Reading mutations in a nanobody against a PqqD family protein

The target, a Streptomyces PqqD family protein or one domain of it: MTARYRRNDQIIDRVEPDGEYFLFNPITAKFNKLNRIAGLVWEVLGETHELDGLTDAVFKRVKGVDRSTLEADLRRLLDDMESRDLVVVDA

The starting binder, a nanobody of 123 residues: QVQLVESGGGLAKPGGSLRLSCVATGTILRLPLLGWYRQAPGKDRELVAEIDIGGTTNYADSVKGRFTISRDDAKNAVYLQMSDLKSEDTAVYYCNILALILRGGKRKIPDYWGQGTRVTVSS

The two are predicted to dock like this:
Amino acid sequence: MTARYRRNDQIIDRVEPDGEYFLFNPITAKFNKLNRIAGLVWEVLGETHELDGLTDAVFKRVKGVDRSTLEADLRRLLDDMESRDLVVVDA
Amino acid sequence: QVQLVESGGGLAKPGGSLRLSCVATGTILRLPLLGWYRQAPGKDRELVAEIDIGGTTNYADSVKGRFTISRDDAKNAVYLQMSDLKSEDTAVYYCNILALILRGGKRKIPDYWGQGTRVTVSS
């Protein structure tokens, strides 16, 4: 089955007035500021997604990149977010 | 309820030093981000320095190498050591913190601002 991505439920988020996301893991005591694209991914992962659906949702909201390039970038970003305990992958 | 107590401002000569302190009181679970902002007359408030709970720092270019931010989590405190002060450092300095608290049984991370402490560098 295709991998599904979701937020780590332990993360406490804060969104700034300008749309910037700050994420805090109270168990590991790690703090993360998200760049614009990571913030969009985090926002979209308010619901669980496969990579294809996640890419479609982000693609609607960005400019200057083709979809295949975006999908590859998002795969790398999701791997990074998983390594930082922000995202969980369900196979 | 969280309260901030700022101290350490005042008058300095060019090349001098000051140390700003900000202590947070109240029921605080963690302090994910602590920082200092400043506002000079006629200018917008700007970030001076911040330090996250992991110890990662971020400084405005105008203060790199002269100012050092630090934190003491046992005291819920953040400090700004200001060295080699210049007239352009004259401003009101504000402590800003993000605090993890319980509100209505839920964990939230509101921000809090100090009242400001004046720093004047006169030449």

The site lies mainly on the target's strands, where I12, F22, F24, A29 and F31 offer nonpolar surface alongside the charged D13, R14, E16 and K33, with P26 in a loop. The binder meets it with all three CDR loops, and its numbering is sequential rather than by an antibody scheme. All structures and binding effects here are computed predictions, not laboratory measurements. Each mutant is compared with the parent sequence, meaning the best design up to that point.

Would the D52→P/L100→A mutant outcompete the parent sequence for the target? Prediction: No, it would plausibly lose by a wide margin. In the parent, D52 in CDR2 rests against target F31, and L100 in CDR3 against target F24. The mutant has no reliable bound pose. Proline constrains the backbone and alanine removes most of a greasy side chain, so either could be responsible.

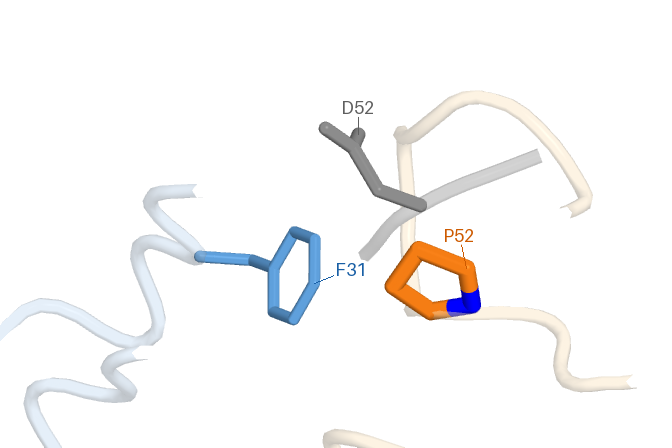
Binder D52→P near target F31, with the old side chain gray, the new one orange and target residues blue. These views use one predicted model apiece and draw its polar contacts as dashes; only those that persist from model to model count as bonds in the text.

How does L100→T/P110→L affect complex formation? Prediction: Complex formation is strongly disfavoured. The parent's L100 covers target F24, while P110, also in CDR3, only grazes target R14. No convincing complex emerges. Threonine is a shorter, more polar partner for an aromatic ring, and losing proline may loosen the loop, but the two effects cannot be separated.

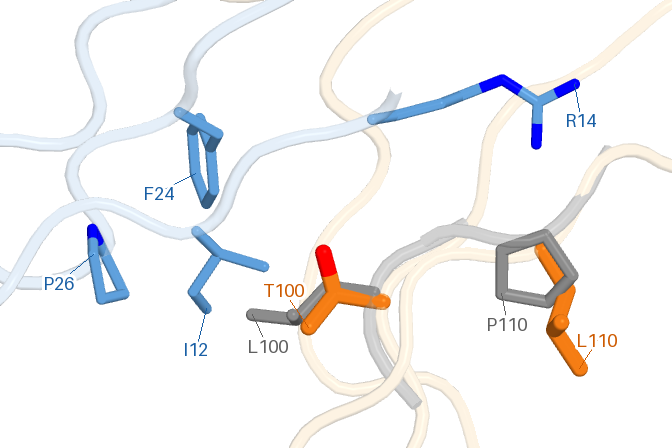
L100→T/P110→L laid onto the parent's pose, near target I12, R14, F24 and P26.

Does binding rise after E50→R/P110→I? Prediction: No, it falls steeply. Binder E50, in CDR2, forms a salt bridge with target K33 in the parent, and the mutant cannot be placed with confidence. Arginine would set one positive charge against another, a plausible penalty, although the proline beside target R14 is also gone.

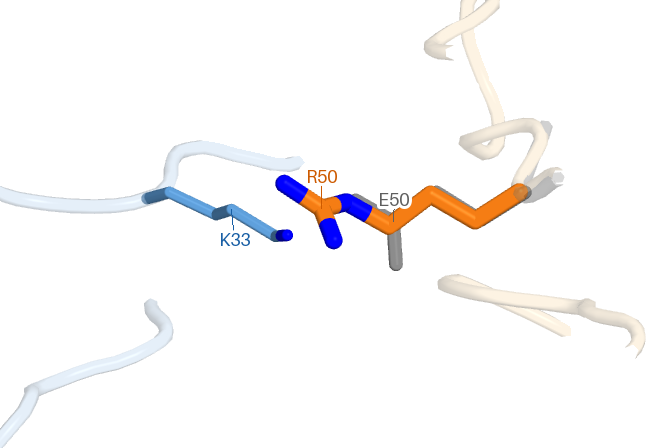
E50→R laid onto the parent's pose, near target K33.

Imagine a binder that differs from the parent sequence only by L100→I. How would its affinity compare? Prediction: Its affinity is much lower. Leucine lies against target F24, whereas the isoleucine version finds no dependable pose. The two residues are equally large and similarly greasy, but isoleucine branches closer to the backbone. This suggests that position 100 depends on shape as well as hydrophobicity.

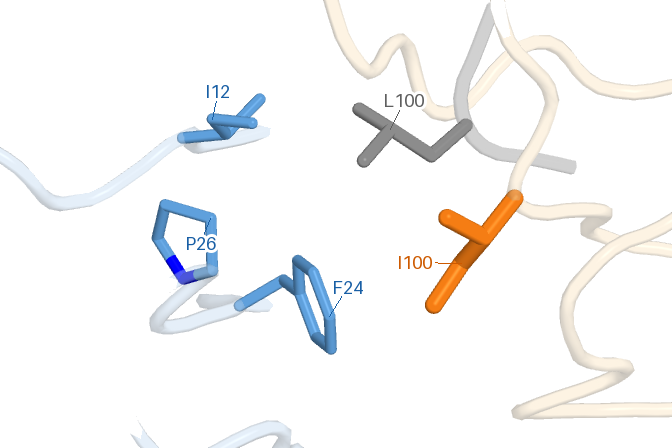
L100→I near target I12, F24 and P26.

With L33→F/I53→M in the binder, would the complex be more or less stable? Prediction: It is far less stable. In the parent, L33 in CDR1 meets target F31, and I53 in CDR2 sits against target F24 and A29. The mutant's placement is uncertain. Both replacements remain nonpolar, so a bulkier ring or a longer, more flexible chain may simply fit poorly.

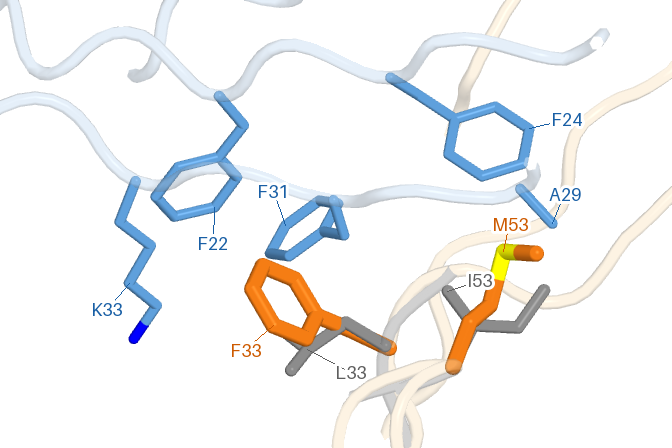
L33→F/I53→M laid onto the parent's pose, near target F22, F24, A29, F31 and K33.

Would R30→P/L33→V outcompete the parent sequence? Prediction: No, it would plausibly fall far behind. These CDR1 positions lean on target F24 and F31 respectively, and no trustworthy pose survives their replacement. Valine may not reach F31, or proline may distort the loop; the pair does not distinguish these possibilities.

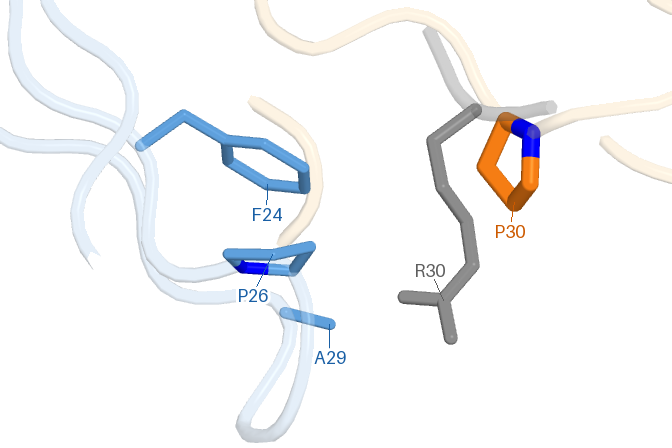
R30→P laid onto the parent's pose, near target F24, P26 and A29.

What does L33→Y do to complex formation? Prediction: Complex formation is heavily disfavoured. With tyrosine replacing the leucine that touches target F31, the binder has no settled position. This time the mutation at 33 stands alone. Together with the phenylalanine and valine mutants, it suggests a space suited to leucine's size and shape.

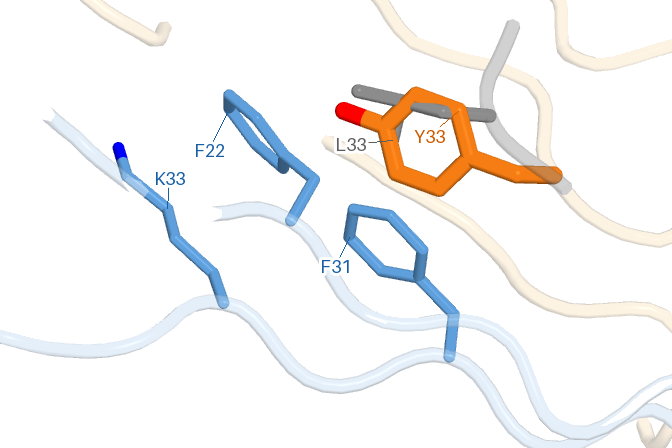
L33→Y near target F22, F31 and K33.

Does binding rise after I109→D? Prediction: No, it drops sharply. In CDR3, I109 lies against target I12 and F24 and makes a backbone hydrogen bond to target R14. The mutant yields no credible pose. Aspartate probably pays heavily for bringing a charge onto this nonpolar patch, even with an arginine nearby.

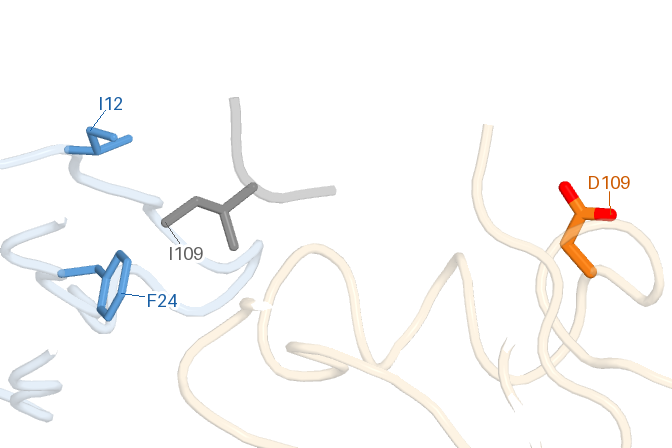
I109→D laid onto the parent's pose, near target I12 and F24.

How would the affinity of a binder differing only by D52→E compare? Prediction: Its affinity is much higher. Aspartate and glutamate both rest against target F31. Glutamate keeps the charge and adds a methylene, which might ease the fit, but the contacts do not explain so large a gain. E52 is carried into the parent sequence.

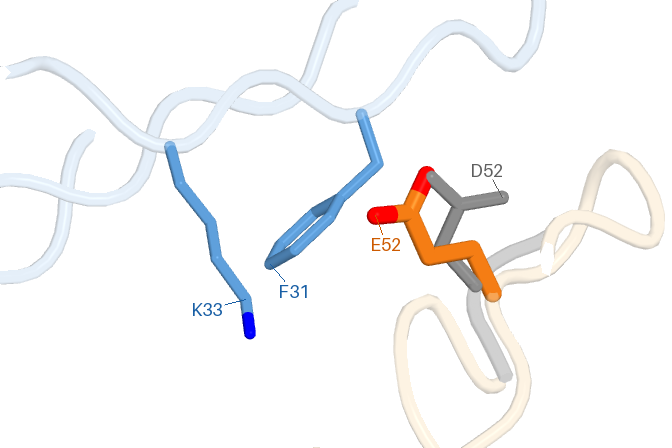
D52→E near target F31 and K33.

Would I109→L/D111→F make the complex more or less stable? Prediction: It becomes more stable. Binder L109 retains isoleucine's packing with target I12, R14 and F24 and adds D13, although the backbone hydrogen bond is not seen in this model. At 111, also in CDR3, aspartate's salt bridge to target R14 gives way to a phenyl ring lying against R14, E16 and F22. Elsewhere, binder L33 gains target F22, L98 loses R14, and R30 loses a hydrogen bond to the backbone of target P26. Broader nonpolar coverage plausibly outweighs the lost polar bonds, though neither mutation can be credited alone. Both are carried forward.

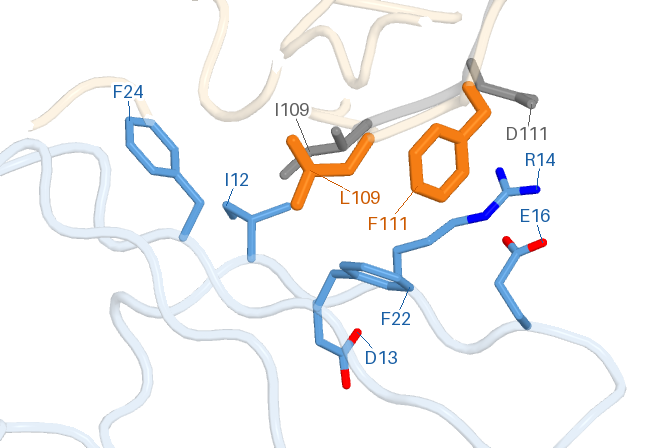
I109→L/D111→F near target I12, D13, R14, E16, F22 and F24.

Would K108→E/P110→E outcompete the parent sequence? Prediction: Yes, plausibly it would. In CDR3, K108 has no consistent target contact, and E108 merely brushes target I12. Where P110 hardly reached target R14, E110 forms a salt bridge with it, and binder R107 also gains contact with target P26. Giving R14 an acidic partner again is an attractive explanation, but the change in charge at 108 may contribute. Both glutamates join the parent sequence.

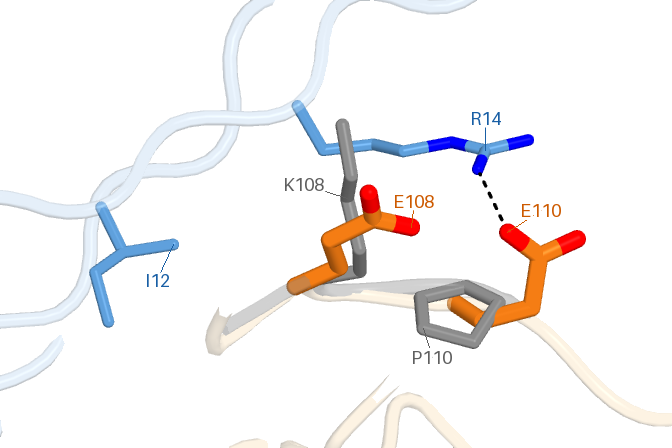
K108→E/P110→E near target I12 and R14.

How does F111→Y affect complex formation? Prediction: Complex formation is disfavoured. In the current parent, F111 contacts target E16 and F22. Tyrosine touches R14 and E16 and hydrogen-bonds to E16, but leaves F22. Binder L33 and L98 lose F22 as well, and L109 loses target D13. The hydroxyl appears to draw the ring toward polar partners, and the new bond may not repay the lost packing. F111 stays.

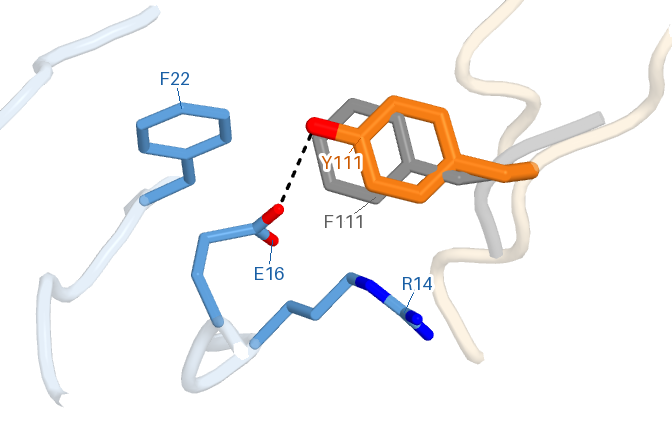
F111→Y near target R14, E16 and F22.

Does binding rise after R30→Y/E50→D? Prediction: No, it stays about flat. Binder Y30 keeps arginine's contact with target F24, adds packing against P26 and hydrogen-bonds to that residue's backbone. The shorter D50 loses the salt bridge to target K33 and has no lasting contact. A gain and a loss may cancel, or both may matter little. Neither mutation is kept.

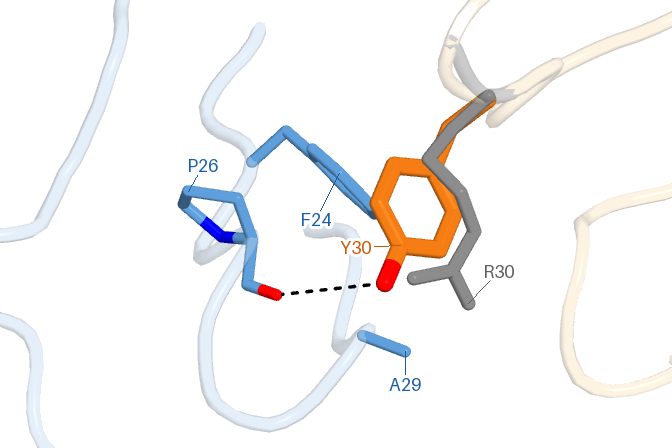
R30→Y near target F24, P26 and A29.

How would the affinity of a binder differing from the parent sequence only by E52→D compare? Prediction: Its affinity is roughly unchanged. Both acids again touch target F31. This reverses the mutation that earlier brought a large predicted gain, so glutamate's advantage seems to depend on the surrounding sequence. Perhaps the remodelled CDR3 now holds the binder well enough for either to serve. The parent retains E52.

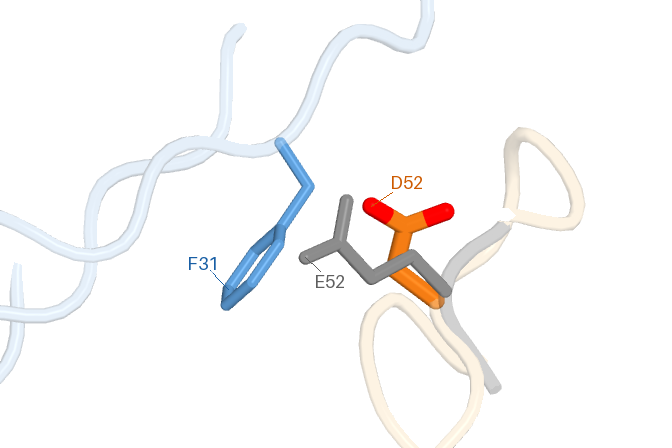
E52→D near target F31.

Would R30→Q leave the complex more or less stable? Prediction: It is about equally stable. Glutamine preserves the contact with target F24 and adds P26, while binder L33 loses target F22 and R107 loses P26. Position 30 apparently needs no positive charge, only a side chain able to lie along F24. The parent keeps R30.

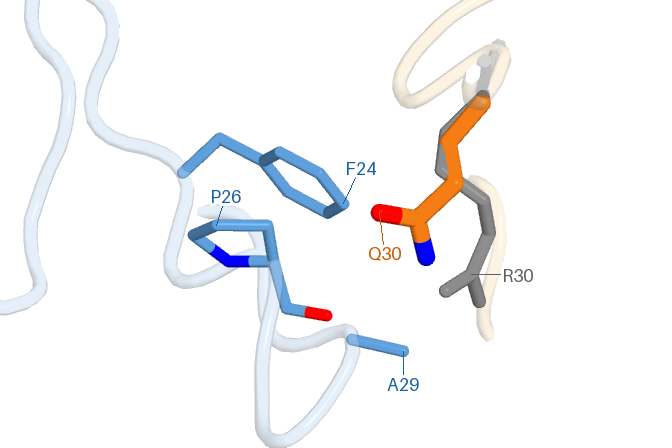
R30→Q near target F24, P26 and A29.

Would R107→Y outcompete the parent sequence? Prediction: Plausibly not; they look evenly matched. Arginine at this CDR3 position touches target I12 and P26, and tyrosine touches only I12. Either an arginine's hydrocarbon stem or an aromatic ring seems able to cover I12, and the P26 contact looks dispensable. R107 remains.

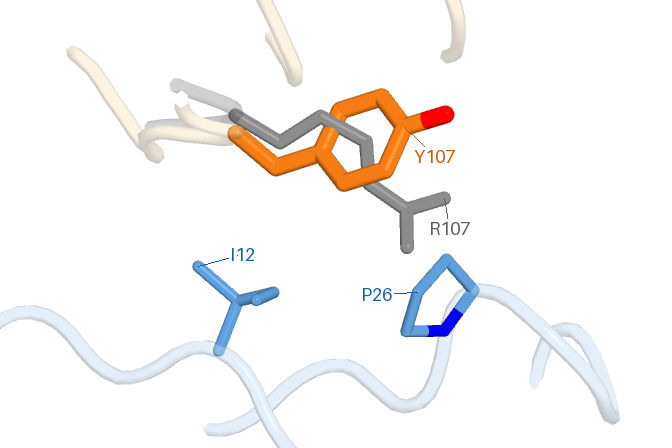
R107→Y near target I12 and P26.

What does L109→R/F111→R do to complex formation? Prediction: Complex formation is strongly disfavoured. The parent's L109 spans target I12, D13, R14 and F24, with a backbone hydrogen bond to R14, while F111 covers E16 and F22. The mutant has no reliable pose. Two arginines would bring charge onto nonpolar surface and close to target R14, which probably outweighs any attraction to D13 or E16. Their separate shares are unknown, and neither is kept.

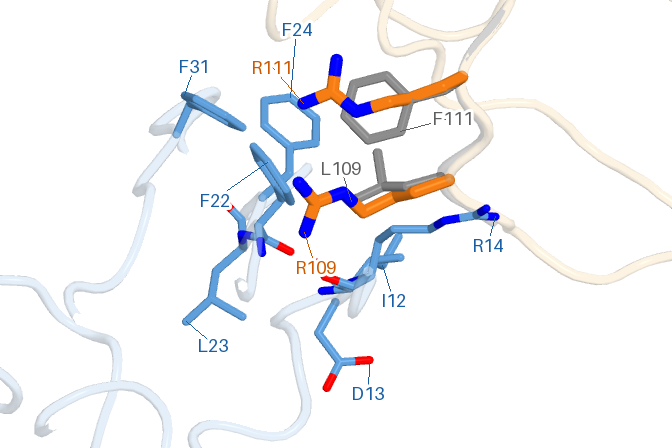
L109→R/F111→R laid onto the parent's pose, near target I12, D13, R14, F22, F24 and F31.

The best design overall carries D52→E/K108→E/I109→L/P110→E/D111→F. It is predicted to bind far better than the starting binder, with a confidently modelled interface.

Its sequence: QVQLVESGGGLAKPGGSLRLSCVATGTILRLPLLGWYRQAPGKDRELVAEIEIGGTTNYADSVKGRFTISRDDAKNAVYLQMSDLKSEDTAVYYCNILALILRGGKRELEFYWGQGTRVTVSS

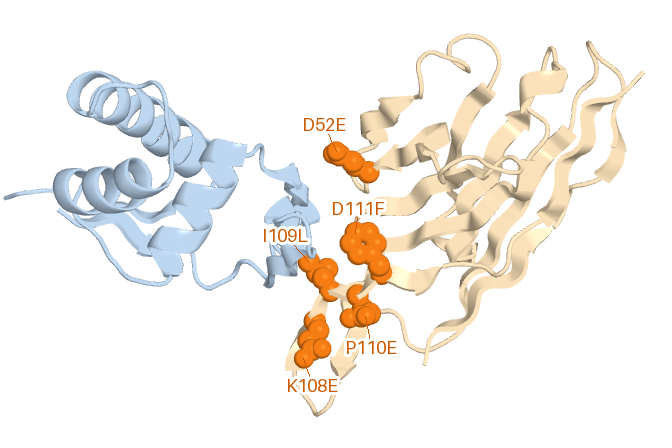
The final complex, with the target pale blue, the binder pale orange and side chains that differ from the start as orange spheres.

The predictions favour a binder that covers the target's aromatic F22, F24 and F31 and the neighbouring I12 with well-fitted nonpolar side chains. Leucine is preferred at binder position 33, against F22 and F31, and at 100, against I12 and F24. Position 109 suits a branched hydrophobic residue, leucine in the best design, with its backbone bonded to target R14. At 111, phenylalanine against F22 is favoured over tyrosine. Binder P32, I53 and L98 complete this surface, though none is tested alone.

Around that core, the predictions favour acidic residues: E110 paired with target R14, introduced together with E108, and glutamate at 52 beside F31, where aspartate also serves once CDR3 is remodelled. E50 pairs with target K33, although that bridge may not be essential. Positions 30 and 107 accept some variety. The changes to avoid are charge at 109, aromatic bulk at 33 and even modest reshaping at 100. Arginine at 50 or 111 and proline at 30 or 52 also warrant caution, though each appears only in a double mutant.